Designing a minibinder for AsnC

The target is the regulatory protein AsnC from Haemophilus influenzae.

Target sequence: MHNIDSLDQKILRVLTKDARTPYAEMAKNFGVSPGTIHVRVEKMRQSGIIKGTKVIIDERKLGYDVCCFIGIILKSAKDYEKVIKKLESFDEVVEAYYTTGNYSIFLKVMTHTIAELHSVLATKIQLIDEIQSTETLISMQNPILRDIKP

Starting binder sequence: GYVPELEELFFRLADLLIRFVNKRAAEFGPDGDKGVEIELAFVWRGNPDKGSSSAQADFVFKVPDSIKDPLADQIKALMAEIREFQRRAAQ

Backbone model:
Amino acid sequence: MHNIDSLDQKILRVLTKDARTPYAEMAKNFGVSPGTIHVRVEKMRQSGIIKGTKVIIDERKLGYDVCCFIGIILKSAKDYEKVIKKLESFDEVVEAYYTTGNYSIFLKVMTHTIAELHSVLATKIQLIDEIQSTETLISMQNPILRDIKP
Amino acid sequence: GYVPELEELFFRLADLLIRFVNKRAAEFGPDGDKGVEIELAFVWRGNPDKGSSSAQADFVFKVPDSIKDPLADQIKALMAEIREFQRRAAQ
Repeated sequence: MHNIDSLDQKILRVLTKDARTPYAEMAKNFGVSPGTIHVRVEKMRQSGIIKGTKVIIDERKLGYDVCCFIGIILKSAKDYEKVIKKLESFDEVVEAYYTTGNYSIFLKVMTHTIAELHSVLATKIQLIDEIQSTETLISMQNPILRDIKP
Repeated sequence: GYVPELEELFFRLADLLIRFVNKRAAEFGPDGDKGVEIELAFVWRGNPDKGSSSAQADFVFKVPDSIKDPLADQIKALMAEIREFQRRAAQ
């Protein structure tokens, strides 16, 4: 159940671009009091719509030059929780999804080098006995990366 | 064996392709890969009950004739090596 009004949407659209935007600035721009902004933000925090804040990092500038997606087919669907727990232990695995379609699990993996990616695949992922097969797709570009528009 | 050798060749190809795309983006901006077609996928299948595995590499690299870049030549040569490797294994 979605209980966000138009003012809440405006607040979210500002905060998803810059979480440090002063409430007084938003209040002025939206024609309300800063107390109104504070109450709306706190309500969205309490409801779990706003889960927190974090820095946005350019991974490439930290030397993460390689991104790939790995589609996994499990031998049996019942092994999902066991495999996810193993995958979670690998720092290189940054996203994992339980999907419909041809794969059971779809991963995003990031490493510094192609040699490192090869090592993750060969010495970590392929050693999980419950995995029937993997398909590795190297990400060449990610020209669109953005949040949803609240 | 076959699978480790194909993996090595595939990841060498991936490294060259990433370098090619990055170099052209840096030198020519967003149009650097205009007319370039790249596809790259590696499939691995485990068969632990038989003590074996299999793999397949799929790739495409097409560049306009106007692009003169030693990396493109290296990529084409490696692709030919991989295709020959896969062809011999299929016989």

All structures and changes in binding described here come from computer predictions, not from lab measurements.

1. W44Y/R45Y ranks lower than the starting design. Both mutations sit on the binder's first strand, which pairs with a target strand. Tyr44 keeps tryptophan's backbone hydrogen bond to target Thr134 and its contact with Gln126, but no longer reaches Ser133. Tyr45 rests on target Ser133, as arginine did. The smaller ring at 44 may cover this surface less well, though either mutation could be responsible.

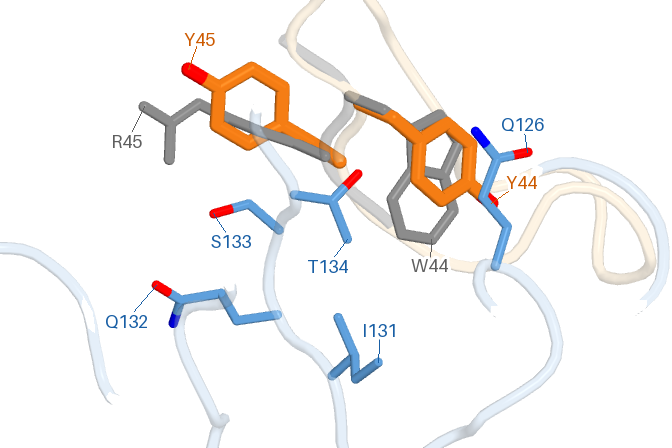
W44Y/R45Y beside target Gln126, Ser133 and Thr134, with old side chains in gray, new ones in orange and target residues in blue. The close-ups each come from a single predicted structure, whose polar contacts are dashed; the description keeps to bonds found in a majority of the models.

2. E7T/I38V comes out level with the start and is not kept. On the binder's first helix, Glu7 hydrogen-bonds to target His118 and Gln126, whereas the shorter threonine only leans against His118. On the strand, Val38 meets target Met140 just as isoleucine did. The hydrogen bonds from position 7 seem dispensable here.

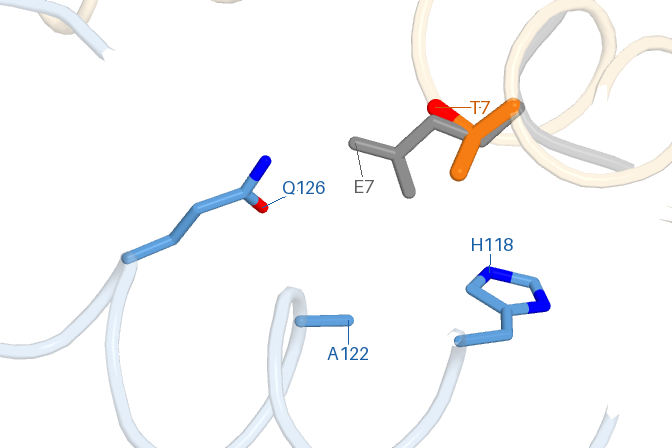
E7T with target His118, Ala122 and Gln126.

3. F10N/D15Y falls far behind the start in the prediction. In the binder's first helix, Phe10 had no consistent target contact, while Asp15 lay against target Ile114. The mutant cannot be placed reliably on the target, so there are no new contacts to interpret. Asparagine may weaken the helix, or tyrosine may crowd the interface.

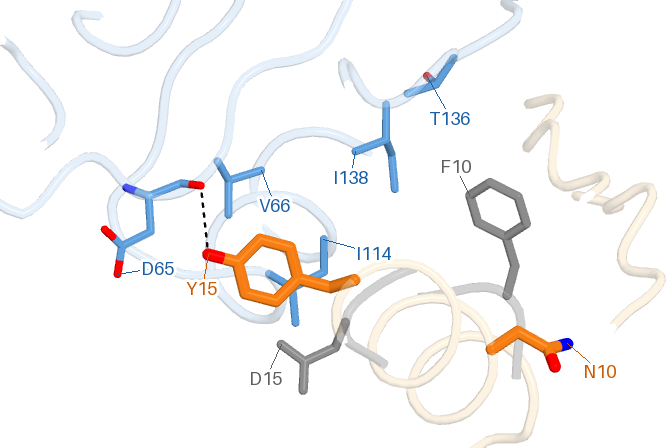
F10N/D15Y with target Val66, Ile114, Thr136 and Ile138.

4. D15E/V43T leaves the ranking essentially unchanged, so the start remains the best design so far. Glu15 preserves both aspartate's charge and its contact with target Ile114. On the binder's strand, Val43 sat against target Glu135, and the similarly sized but more polar threonine only grazes Thr134 and Glu135.

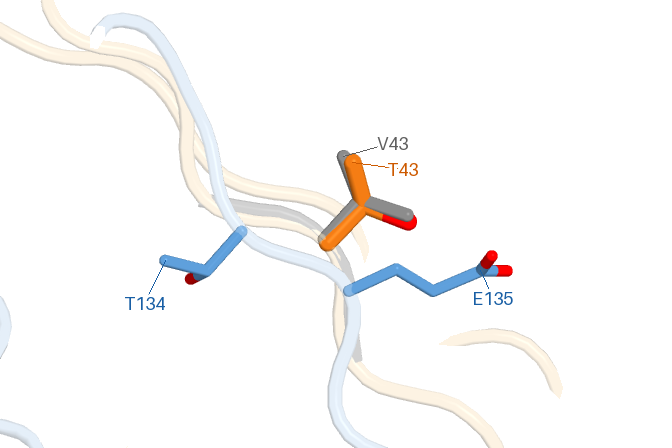
V43T next to target Thr134 and Glu135.

5. F42L/G46R ranks far higher and becomes the best design so far. Gly46, at the end of the binder's first strand, offered only backbone pairing with target Gln132. Arginine keeps that pairing, lies against target Asp129 and hydrogen-bonds to the backbone of Gln126, Ile128 and Ile131. Its long side chain ends in hydrogen-bond donors, a good match for carbonyls where a target helix gives way to a loop, even with the target's positive Lys75 nearby. Leu42 retains the backbone bond to target Thr136 but loses phenylalanine's contact with Leu121. Arg46 looks like the source of the gain, although neither mutation is tested alone.

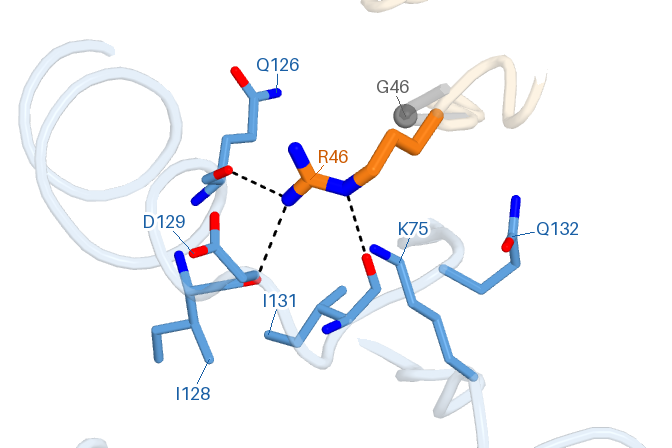
G46R among target Lys75, Gln126, Ile128, Asp129, Ile131 and Gln132.

6. F11L/R46Y is expected to hurt badly relative to design 5, and the prediction finds no trustworthy placement for it. The binder's Phe11 had nestled against Ile114, Leu117, His118 and Leu121 on the target helix. Leucine probably fills that space less completely, and tyrosine is unlikely to reproduce the hydrogen bonds of Arg46. The two effects cannot be separated.

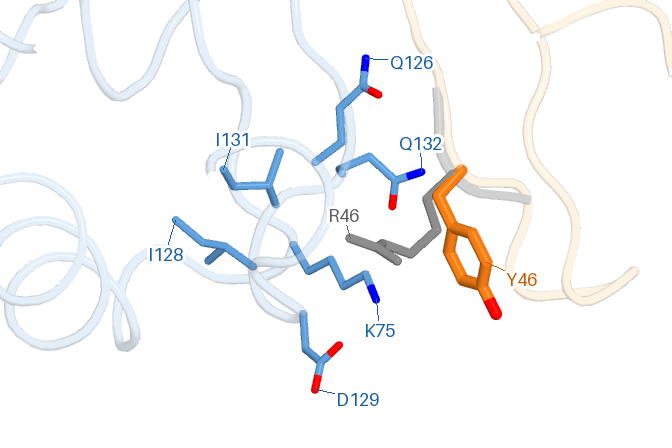
R46Y with target Lys75, Gln126, Ile128, Ile131 and Gln132.

7. F10Y/R45N comes out behind design 5. The binder's Phe10 brushed target Thr136 and Ile138, while tyrosine finds no lasting contact. Arg45 lay along target Ser133, and the shorter asparagine only skims Gln132 and Ser133. Elsewhere, binder Glu7 loses its hydrogen bonds and Phe11 loses target Leu117, suggesting that the helix sits less snugly despite some new contacts farther along it.

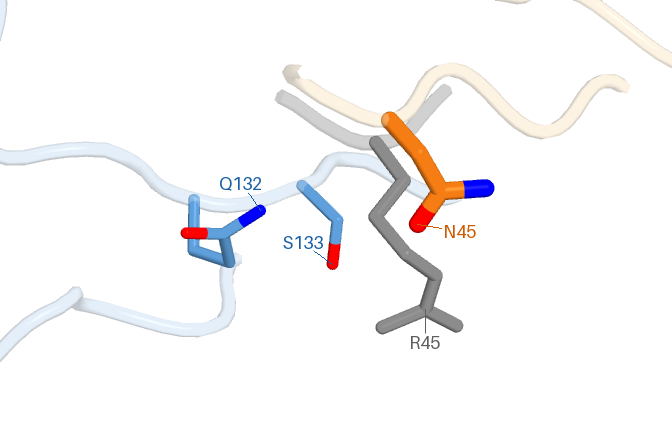
R45N beside target Gln132 and Ser133.

8. D33L/V43T ranks slightly higher than design 5, and both mutations are carried forward. Position 33, in a binder loop, makes only glancing contact with target Gln141 as either aspartate or leucine. Thr43 again loosens the contact with target Glu135. Binder Leu17 now meets target Met140, and Trp44 adds packing against target Thr134. Those shifts may help, but the mutated residues' own contacts do not explain the gain.

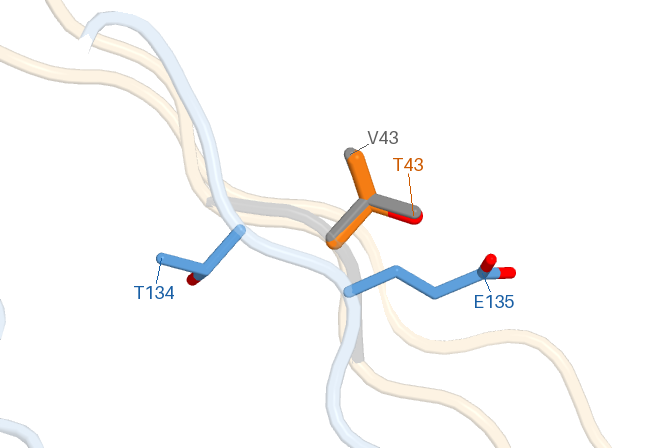
V43T alongside target Thr134 and Glu135.

9. With F11H/A14Y, the binder ranks far below design 8. His11 still touches target Ile114 and His118 but gives up Leu117 and Leu121, and binder Glu7 loses its hydrogen bonds. Where Ala14 touched only target Ile138, tyrosine also reaches Val66 and Ile114 and hydrogen-bonds to the backbone of Cys67. Plausibly, polar histidine suits the leucine patch poorly, or the bulk at 14 displaces the binder's helix.

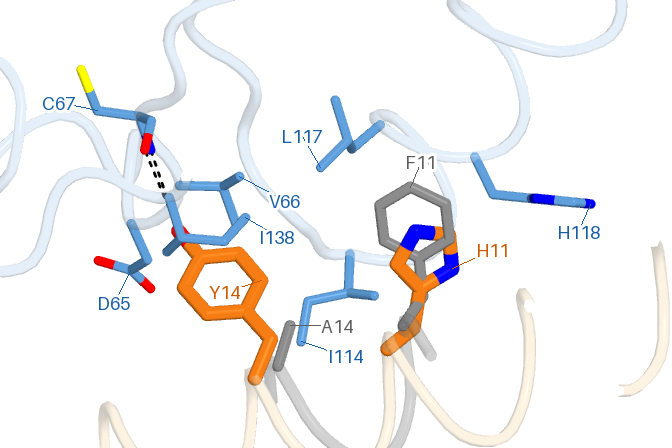
F11H/A14Y with target Val66, Cys67, Ile114, Leu117, His118 and Ile138.

10. F11W/R46Y lands far behind design 8, with no reliable model of the complex. Tryptophan may be too large for the site that Phe11 occupies on the target helix, while tyrosine again removes the arginine that bonded to the target backbone. Since design 6 shares R46Y, that mutation alone could account for both drops.

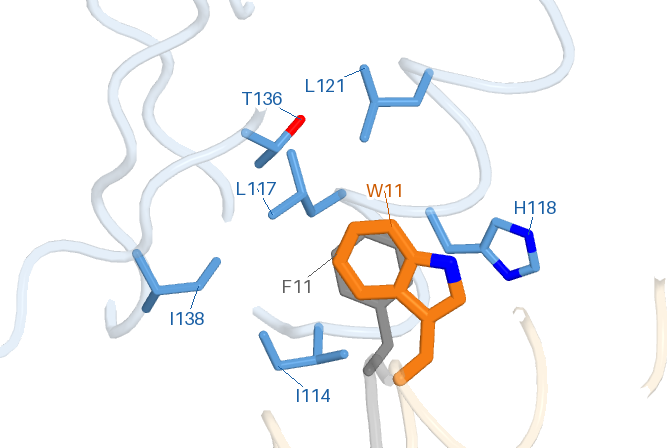
F11W facing target Ile114, Leu117, His118 and Leu121.

11. E7Q/E8R ranks about even with design 8 and is set aside. Gln7 keeps glutamate's hydrogen bond to target Gln126 and still rests on His118, though it no longer hydrogen-bonds there. Binder position 8 hardly reaches target His118 with either charge, which may be why the reversal is tolerated.

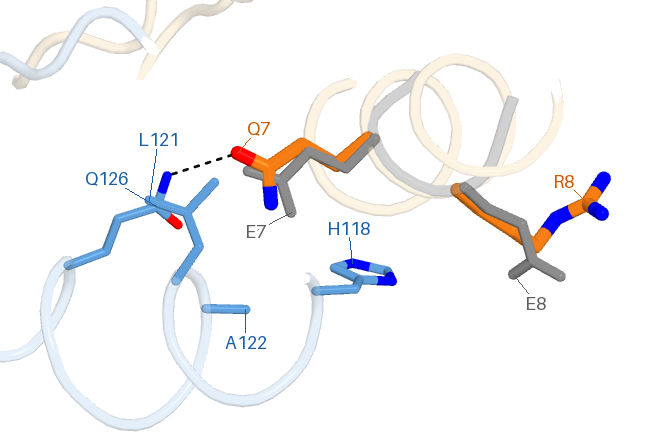
E7Q/E8R near target His118, Ala122 and Gln126.

12. E8R/I18L edges ahead of design 8 to become the best design so far. Arg8 remains at the fringe of target His118. Farther along the binder's helix, Leu18 keeps isoleucine's contacts with target Ile114 and Ile138 and adds Met140. Binder Leu33 and Ile38 also settle against target Gln141 and Met140, respectively, while Ala14 eases off target Ile138. Because E8R brought no gain alongside E7Q, leucine's different branching is the likelier explanation.

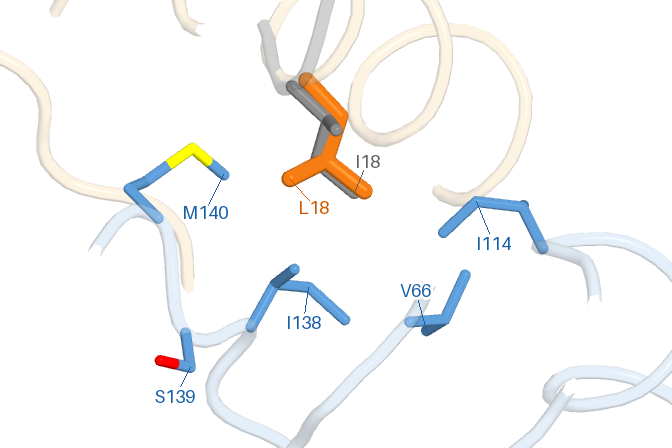
I18L with target Val66, Ile114, Ile138 and Met140.

13. A14F/N22D is expected to hurt compared with design 12. Both of these binder helix positions were only marginally in contact. Now Phe14 presses against target Val66, Ile114, Leu117 and Ile138, and Asp22 forms a salt bridge with target Arg60. However, binder Asp15 and Leu18 both lose target Ile114, and Leu18 also loses Ile138. A large ring at 14 may prop its neighbors away from the target, which would also fit design 9.

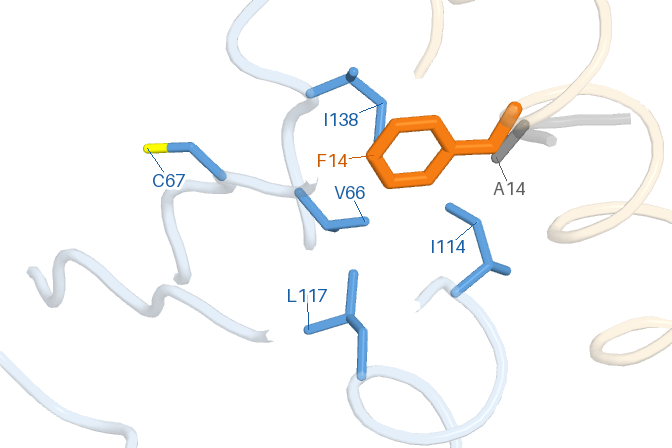
A14F among target Val66, Ile114, Leu117 and Ile138.

14. E7S/W44N ranks lower than design 12. Ser7 touches target His118 without glutamate's hydrogen bonds, and binder Tyr2 picks up a bond to that histidine. Asn44 keeps the backbone pairing with target Thr134 but loses tryptophan's packing on Gln126, Ser133 and Thr134. Since threonine was tolerated at 7, the missing ring is the more probable cause.

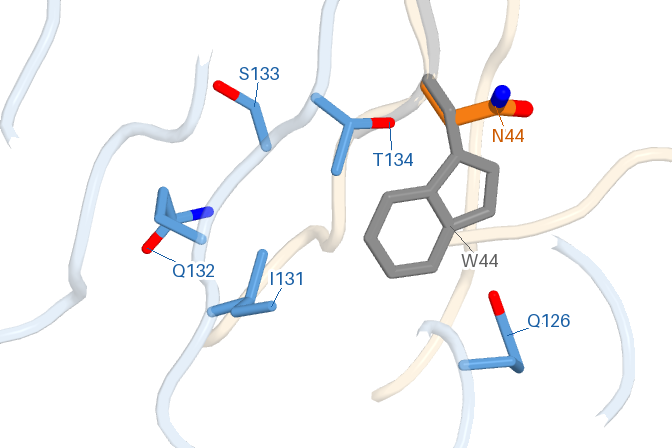
W44N beside target Gln126, Ser133 and Thr134.

The best design overall is design 12, which carries E8R/I18L/D33L/F42L/V43T/G46R. It ranks far higher than the start, and its interface is predicted with confidence.

Final binder sequence: GYVPELERLFFRLADLLLRFVNKRAAEFGPDGLKGVEIELALTWRRNPDKGSSSAQADFVFKVPDSIKDPLADQIKALMAEIREFQRRAAQ

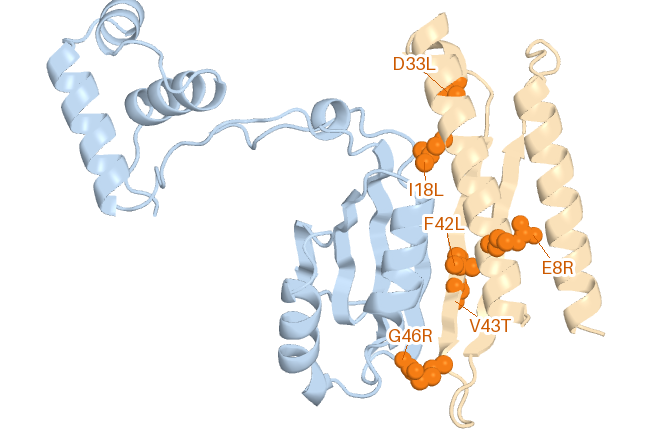
The final complex, with the target in pale blue, the binder in pale orange and side chains that differ from the start as orange spheres.

The predictions favor a binder that pairs a strand with the target's strand and lays a helix over the adjoining hydrophobic surface. Binder positions 42, 44 and 46 supply backbone bonds to target Thr136, Thr134 and Gln132. The preferred side chains are a broad tryptophan ring at 44 and an arginine at 46 that reaches the target backbone, with Arg45 retained between them.

On the binder's helix, the predictions favor phenylalanine at 11 against target Leu117 and Leu121, a small residue at 14, and leucine at 18. Hydrophobic residues at binder positions 17, 38 and 40 help cover target Ile138 and Met140, while positions 7, 8 and 43 appear more forgiving. Judging from paired mutations, the things to avoid are aromatic bulk at 14, histidine at 11, smaller side chains at 44, tyrosine at 46 and more polar replacements for Phe10.